Q: What surface does this antibody Fv cover on its target, a NIPSNAP domain-containing protein from Paenibacillus?

Target: MCKVFVEYTIDQENRLTYLYYMQKIIKQTGLELFEGTDQPGLFIEIWSDVNYTDYESMKIERLNPIKGSVWESFEDMILGGLSKLHIWHFSNPHTE

Starting antibody: VH: QVQLQQPGAELVMPGASVKLSCKASGYTFTDYSMHWVKQRPGEGLEWIGEIDPDNGLTNDNQKFKGKATLTVDKSSSTAYMQLSSLTSEDSAVYYCARERIFLGFFIYLDYWGQGTSVTVSS VL: DIQMTQSPSSLSASLGGKVTITCKASQDLNKRLAWYQHKPGKGPRLLIHYASHLQPGIPSRFSGSGSGRDYSFSISNLEPVDIATYYCLQFSPVGTFGAGTKLELK

Predicted starting complex, target first:
């Protein structure tokens, strides 16, 4: 089992727009979205069953979205821009 | 089972309008965008545009601006495309197709209707 | 808008053989390409998404590969049911199909 975690902080003035946007993505993809209980505006996306090759493609897209990508606007919504978006791939510790 | 049902044929007069339907079943209609595609006899496939059924917003191929108007009826889970000012160039098969998104960024069309054949004759 | 150059426009091949169809994009797609089969009187059928991901229920004799601007689609062990026209498709956000490849069996 593999998971991808994506972490960033959303500028408070963009919070409602961001959540509306993410609601559509969640419905289509089934990703899970969480906000920090003690850290308002800190969000974590959890993507399940993403193999490492697909994770590499996802990382490229999230850090360098192309024109027309659903992620294109994230540069402006993330506090500090996309350089503050962090993405990791995790797998079961006993997969080998 | 996802199904997209389209009428088989429409015979229309030049200069008239026609409203094509695509009735969706087997999934939550408002969760997925609907696309429309044209194919003239002996020619390839051509993308017309898409509509988000949740908010009614469209993304259209500029070539079809003024020709095709996309709408939805949420209560009947039906997408519509109106073709206006019909000419012989509009004689074609028109498909609806459901959008999917892979990894949150890759758009593709997973289910298609069987198409409606529009014949424009005088 | 991205232009898609699909080659060849038609193919004739023997039962049991192998064919390869290509699509070249005017820009790097980063694998954002799907392949479709279209038979007369039916809606198109999705075969492969994201350049190489075979759809459930599609035989493994169908395959796709590629990166950047250059993408390939292959059918091995050709069967009579494979007679169709094949298309690539990408969105950017405007959707663009390749011109299609008509496959016939000898």

A: It covers a mostly helical patch and an adjoining loop, mixing charged and hydrophobic side chains. The structures here are computed, and every binding outcome is deduced from them, not measured. Numbering runs sequentially along each chain.

Q: Heavy-chain F102 rests against target D54, and heavy-chain L103 against target V50, D54 and M58. What does F102A/L103W do?

A: It is predicted to be harmful, so the starting antibody remains the parent. The mutant has no reliable placement. Losing a ring or crowding the leucine's site could be responsible.

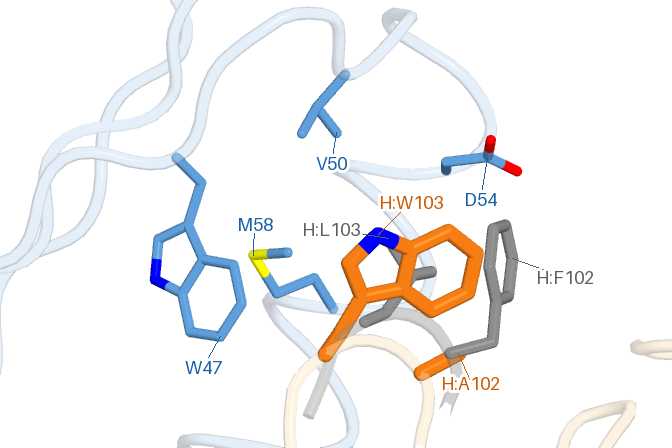
Heavy-chain F102A/L103W near target V50, D54 and M58, with old side chains gray, new ones orange and target residues blue. Each close-up shows one of several predicted models, with close polar atoms joined by dashes; a bond that most other predictions lack is treated as absent in the text.

Q: Heavy-chain D52 forms a salt bridge with target K24, while heavy-chain F105 lies against target S57, M58 and E61. How does D52Y/F105R fare?

A: The modelled interaction gets weaker, and the binding geometry is uncertain. Removing a charge pair and replacing a packed ring with a charge are both plausible costs.

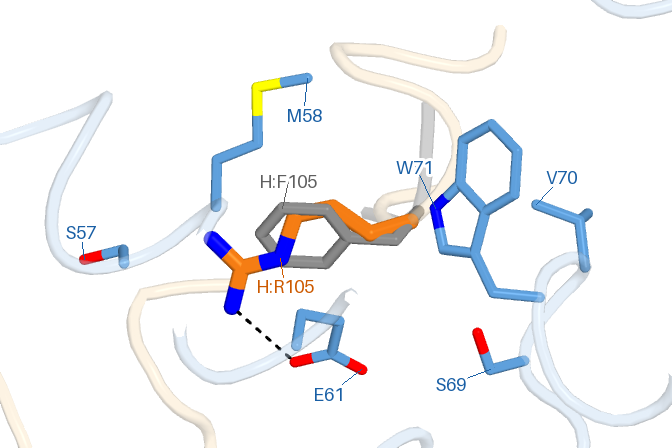
Heavy-chain F105R near target S57, M58 and E61.

Q: What about light-chain L29I/N30R? The leucine has no stable target contact, and the asparagine grazes target S57 and I60.

A: The modelled interaction gets much stronger, making this the parent. Light-chain R30 forms a salt bridge with target E61 and hydrogen-bonds to the backbone of target N64, while light-chain I29 makes no lasting contact. Arginine's reach and charge probably suit this acidic spot, though neither mutation is tested alone.

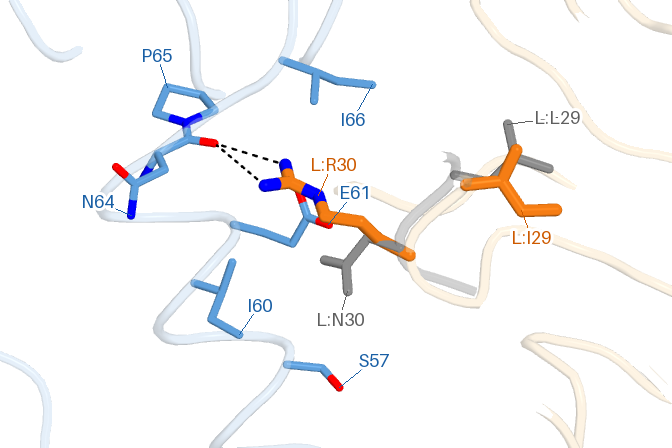
Light-chain L29I/N30R near target E61 and N64.

Q: And heavy-chain F102N/G104Y? The phenylalanine meets target D54, and the glycine makes a backbone hydrogen bond to target W71.

A: This pair is predicted to be harmful. The tyrosine packs against target D54 and M58 and hydrogen-bonds to the former, but the asparagine holds nothing and the bond to target W71 disappears. The new contacts apparently cannot replace the old ones.

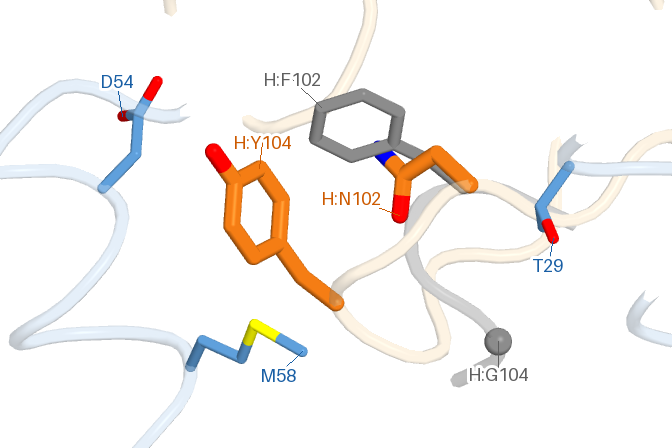
Heavy-chain F102N/G104Y near target D54 and M58, with the parent overlaid on the mutant's pose.

Q: Heavy-chain S33 has no consistent target contact. What happens with S33N?

A: It is predicted to be helpful and is carried forward. The asparagine only brushes target K24. A longer polar side chain may suit that lysine, but so faint a contact explains little.

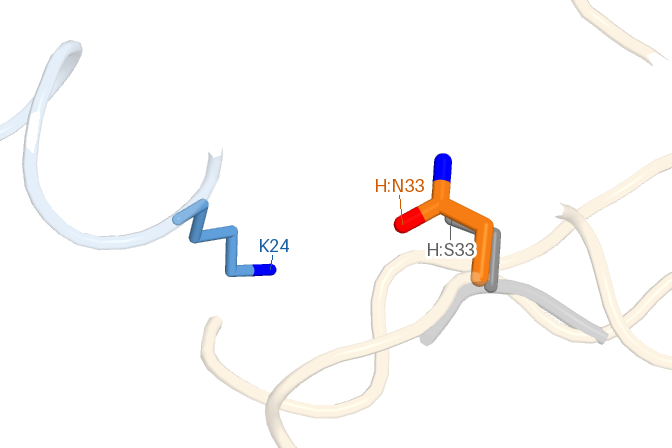
Heavy-chain S33N near target K24.

Q: Heavy-chain D54 skims target Y20 and K24, and heavy-chain I101 leans on target Q28. What comes of D54I/I101Q?

A: It is predicted to be harmless, with no gain, so the parent stays. The new isoleucine skims target K24, while the glutamine keeps the packing on target Q28 and adds a backbone hydrogen bond to it. Both positions seem to tolerate some change in polarity.

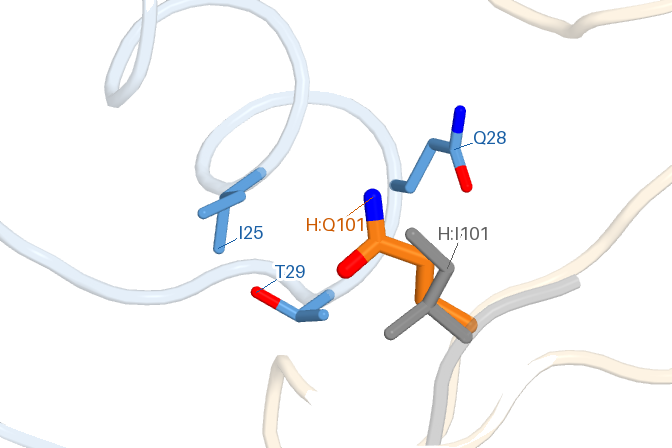
Heavy-chain I101Q near target I25, Q28 and T29.

Q: Light-chain R30 and R32 both form salt bridges with target E61, and contact target N64 and I66 respectively. What does R30E/R32N do?

A: The modelled interaction gets much weaker, with no dependable pose. Removing both positive charges and adding a negative one probably turns attraction to target E61 into repulsion.

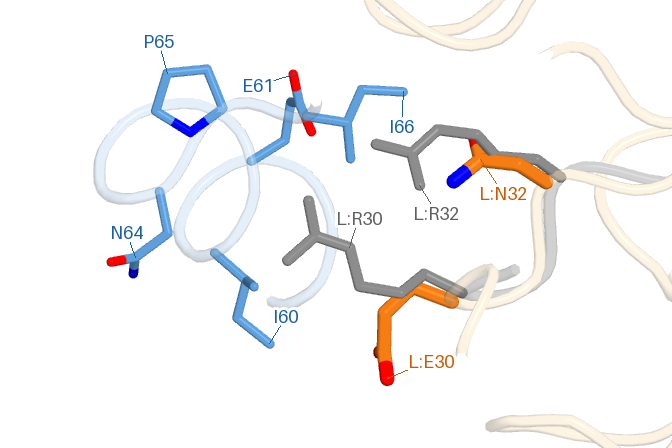
Light-chain R30E/R32N near target E61, N64 and I66.

Q: How about heavy-chain G104V/F105M? In this parent, the glycine hydrogen-bonds to target W71 and the phenylalanine packs against target E61.

A: It is predicted to be very harmful, and no clear binding arrangement emerges. Branched valine may distort the loop, or flexible methionine may be a poor substitute for a flat ring.

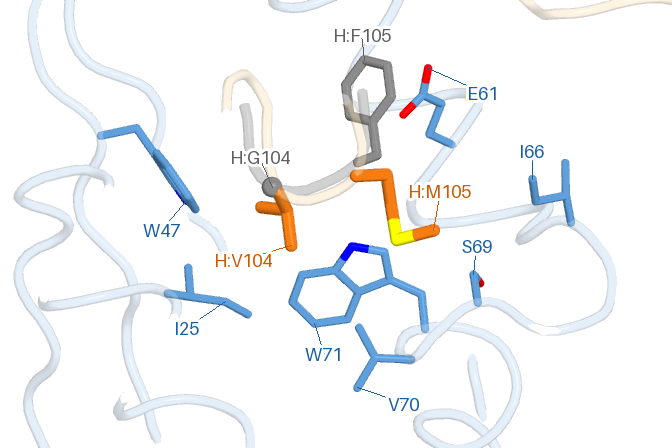
Heavy-chain G104V/F105M near target E61 and W71.

Q: Heavy-chain F102 touches target D54, while light-chain P93 has no steady partner. What about heavy-chain F102W with light-chain P93Y?

A: Together they weaken the modelled interaction. The tryptophan still meets target D54 and the tyrosine reaches target K67 and G68, but heavy-chain L103 loses target D54. The added bulk may disturb neighbouring packing.

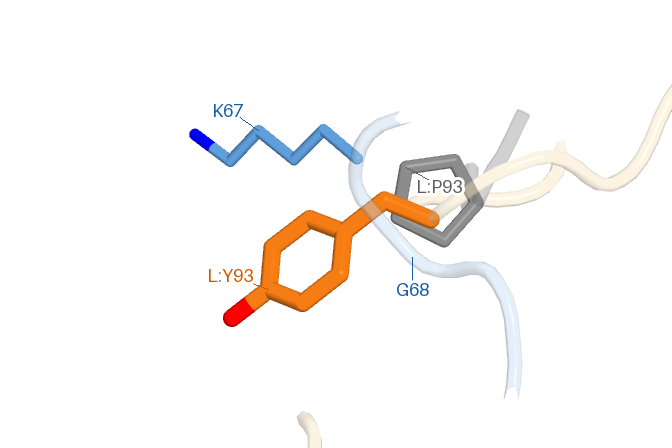
Light-chain P93Y near target K67 and G68.

Q: Heavy-chain T30 grazes target K24, and heavy-chain N55 hydrogen-bonds to target Y20. How does T30Y/N55W compare?

A: The modelled interaction is about the same, and the parent is kept. The tyrosine grazes target K27, while the tryptophan both hydrogen-bonds to and packs against target Y20. There seems to be room for rings here, but little reward.

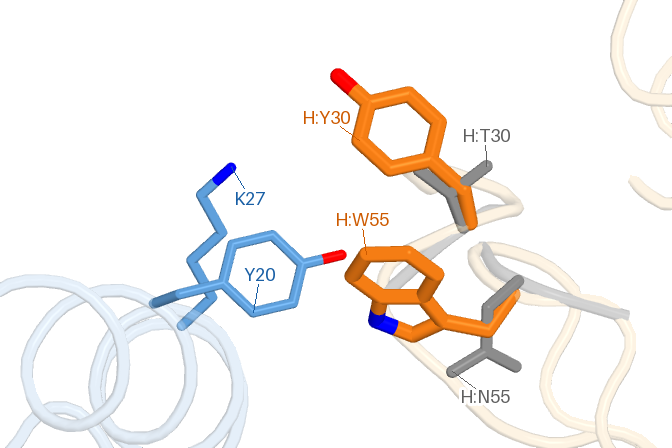
Heavy-chain T30Y/N55W near target Y20 and K27.

Q: What of heavy-chain I101L with light-chain V94Q? The isoleucine sits against target Q28, and the valine has no stable target contact.

A: The modelled interaction gets stronger, and this mutant becomes the parent. The leucine spans target Q28 and T29, while the glutamine finds no steady partner. Leucine's different branching may fit this helix better, but the light-chain mutation could contribute indirectly.

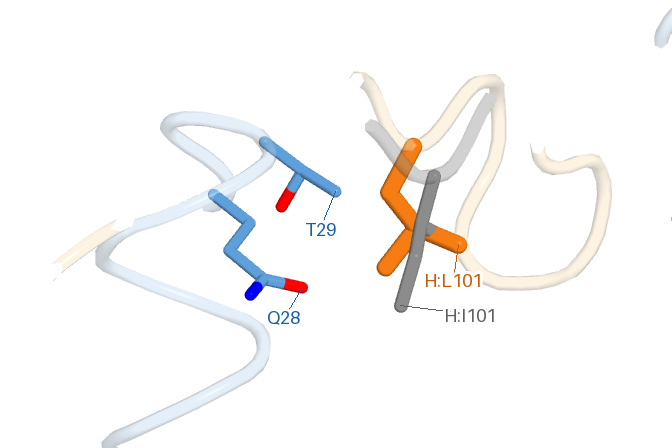
Heavy-chain I101L near target Q28 and T29.

Q: Light-chain P93 still lacks a lasting contact. What does P93Y do alone?

A: It is predicted to be harmful. The tyrosine packs against target G68, but heavy-chain L101 loses target T29 and heavy-chain F102 loses target D54. Replacing the rigid proline may shift how the antibody sits.

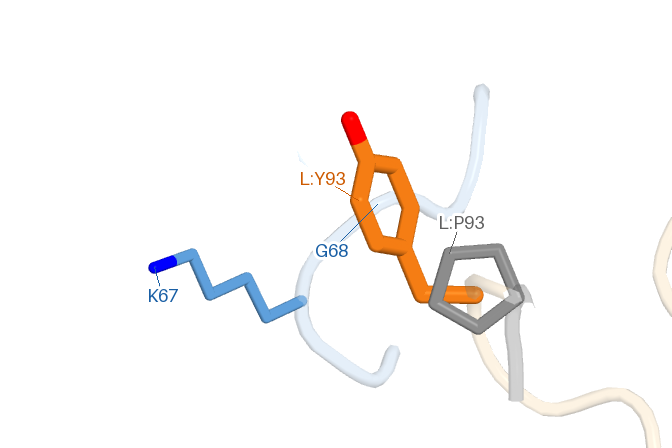
Light-chain P93Y beside target K67 and G68.

Q: Heavy-chain F105 now rests on target M58 and E61, and light-chain S92 has no regular contact. What about heavy-chain F105L with light-chain S92T?

A: The modelled interaction gets far weaker. The leucine contacts target S57, M58 and E61, and the threonine just reaches target I66, so the contacts do not explain the drop.

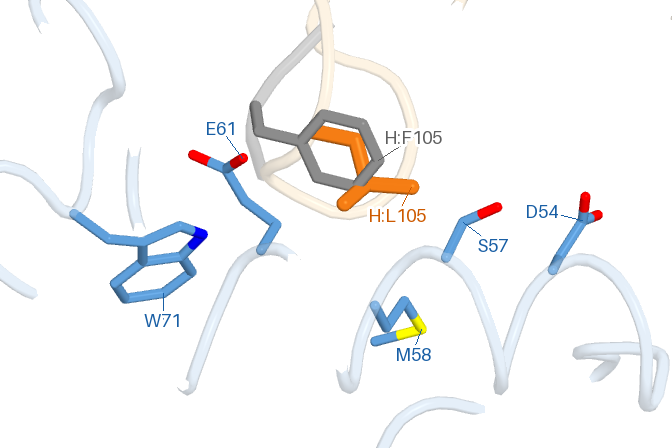
Heavy-chain F105L near target S57, M58 and E61.

Q: And heavy-chain F105L with light-chain P93Y, changing that same ring and the unengaged proline?

A: This is predicted to be very harmful. The leucine again meets target S57, M58 and E61, and the tyrosine lies against target K67 and G68. The loss exceeds that of light-chain P93Y alone, which points toward the leucine.

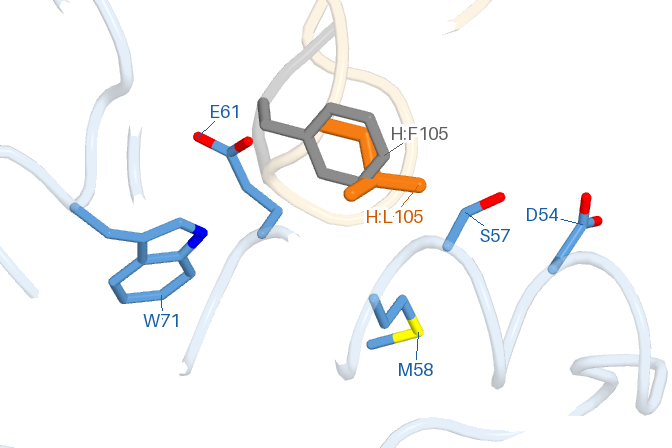
Heavy-chain F105L beside target M58, E61 and W71.

Q: What does heavy-chain F102W/F105L do, with the first ring starting against target D54 and the second against target M58 and E61?

A: It greatly weakens the modelled interaction. Both replacements keep those partners, and heavy-chain D31 gains a salt bridge with target K27. A larger ring at one position apparently cannot make up for losing the other.

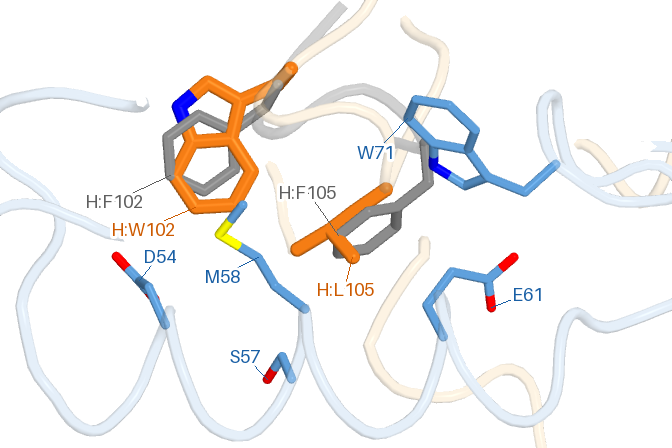
Heavy-chain F102W/F105L near target D54, M58 and E61.

Q: And heavy-chain F105L by itself, replacing only the ring on target M58 and E61?

A: That alone is predicted to be very harmful, enough to account for the losses in the pairs containing it. Leucine still touches both residues, plus target S57. The broad aromatic face probably provides a fit that leucine cannot, even with the same neighbours.

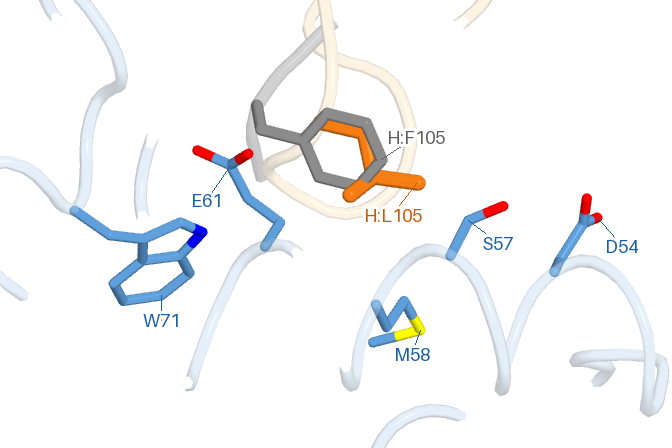
Heavy-chain F105L with target D54, S57, M58 and E61.

Q: Which design comes out best overall?

A: The one with heavy-chain S33N/I101L and light-chain L29I/N30R/V94Q. Its modelled interaction is much stronger than the starting antibody's, with moderate confidence in the interface.

Its sequence: VH: QVQLQQPGAELVMPGASVKLSCKASGYTFTDYNMHWVKQRPGEGLEWIGEIDPDNGLTNDNQKFKGKATLTVDKSSSTAYMQLSSLTSEDSAVYYCARERLFLGFFIYLDYWGQGTSVTVSS VL: DIQMTQSPSSLSASLGGKVTITCKASQDIRKRLAWYQHKPGKGPRLLIHYASHLQPGIPSRFSGSGSGRDYSFSISNLEPVDIATYYCLQFSPQGTFGAGTKLELK

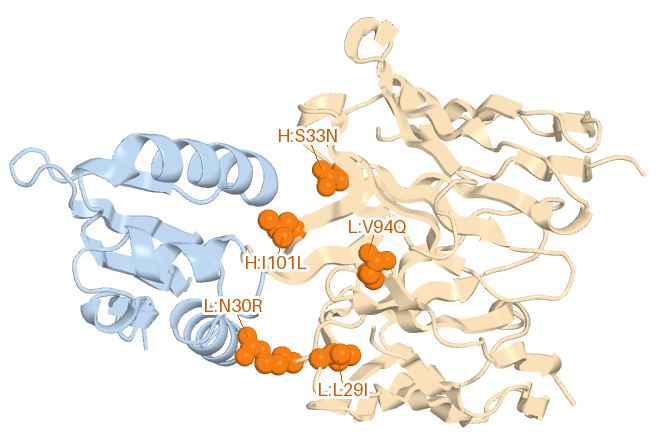
The whole final complex, with the target pale blue, the antibody pale orange and side chains that differ from the start as orange spheres.

Q: What does this target want from a binder?

A: The predictions favor positive charge around target E61, from light-chain R30 and R32, and phenylalanine at heavy-chain 105 against target M58 and E61. They favor keeping heavy-chain F102 and L103 packed around target D54, and heavy-chain G104 bonded to target W71, though these were only changed in pairs. The best design also places heavy-chain L101 against target Q28 and T29, and acidic heavy-chain D52 and polar heavy-chain N33 by target K24.

The predictions argue against leucine at heavy-chain 105, tyrosine at light-chain 93 and stripping away the arginine pair, and more tentatively against extra bulk at heavy-chain 103 or 104.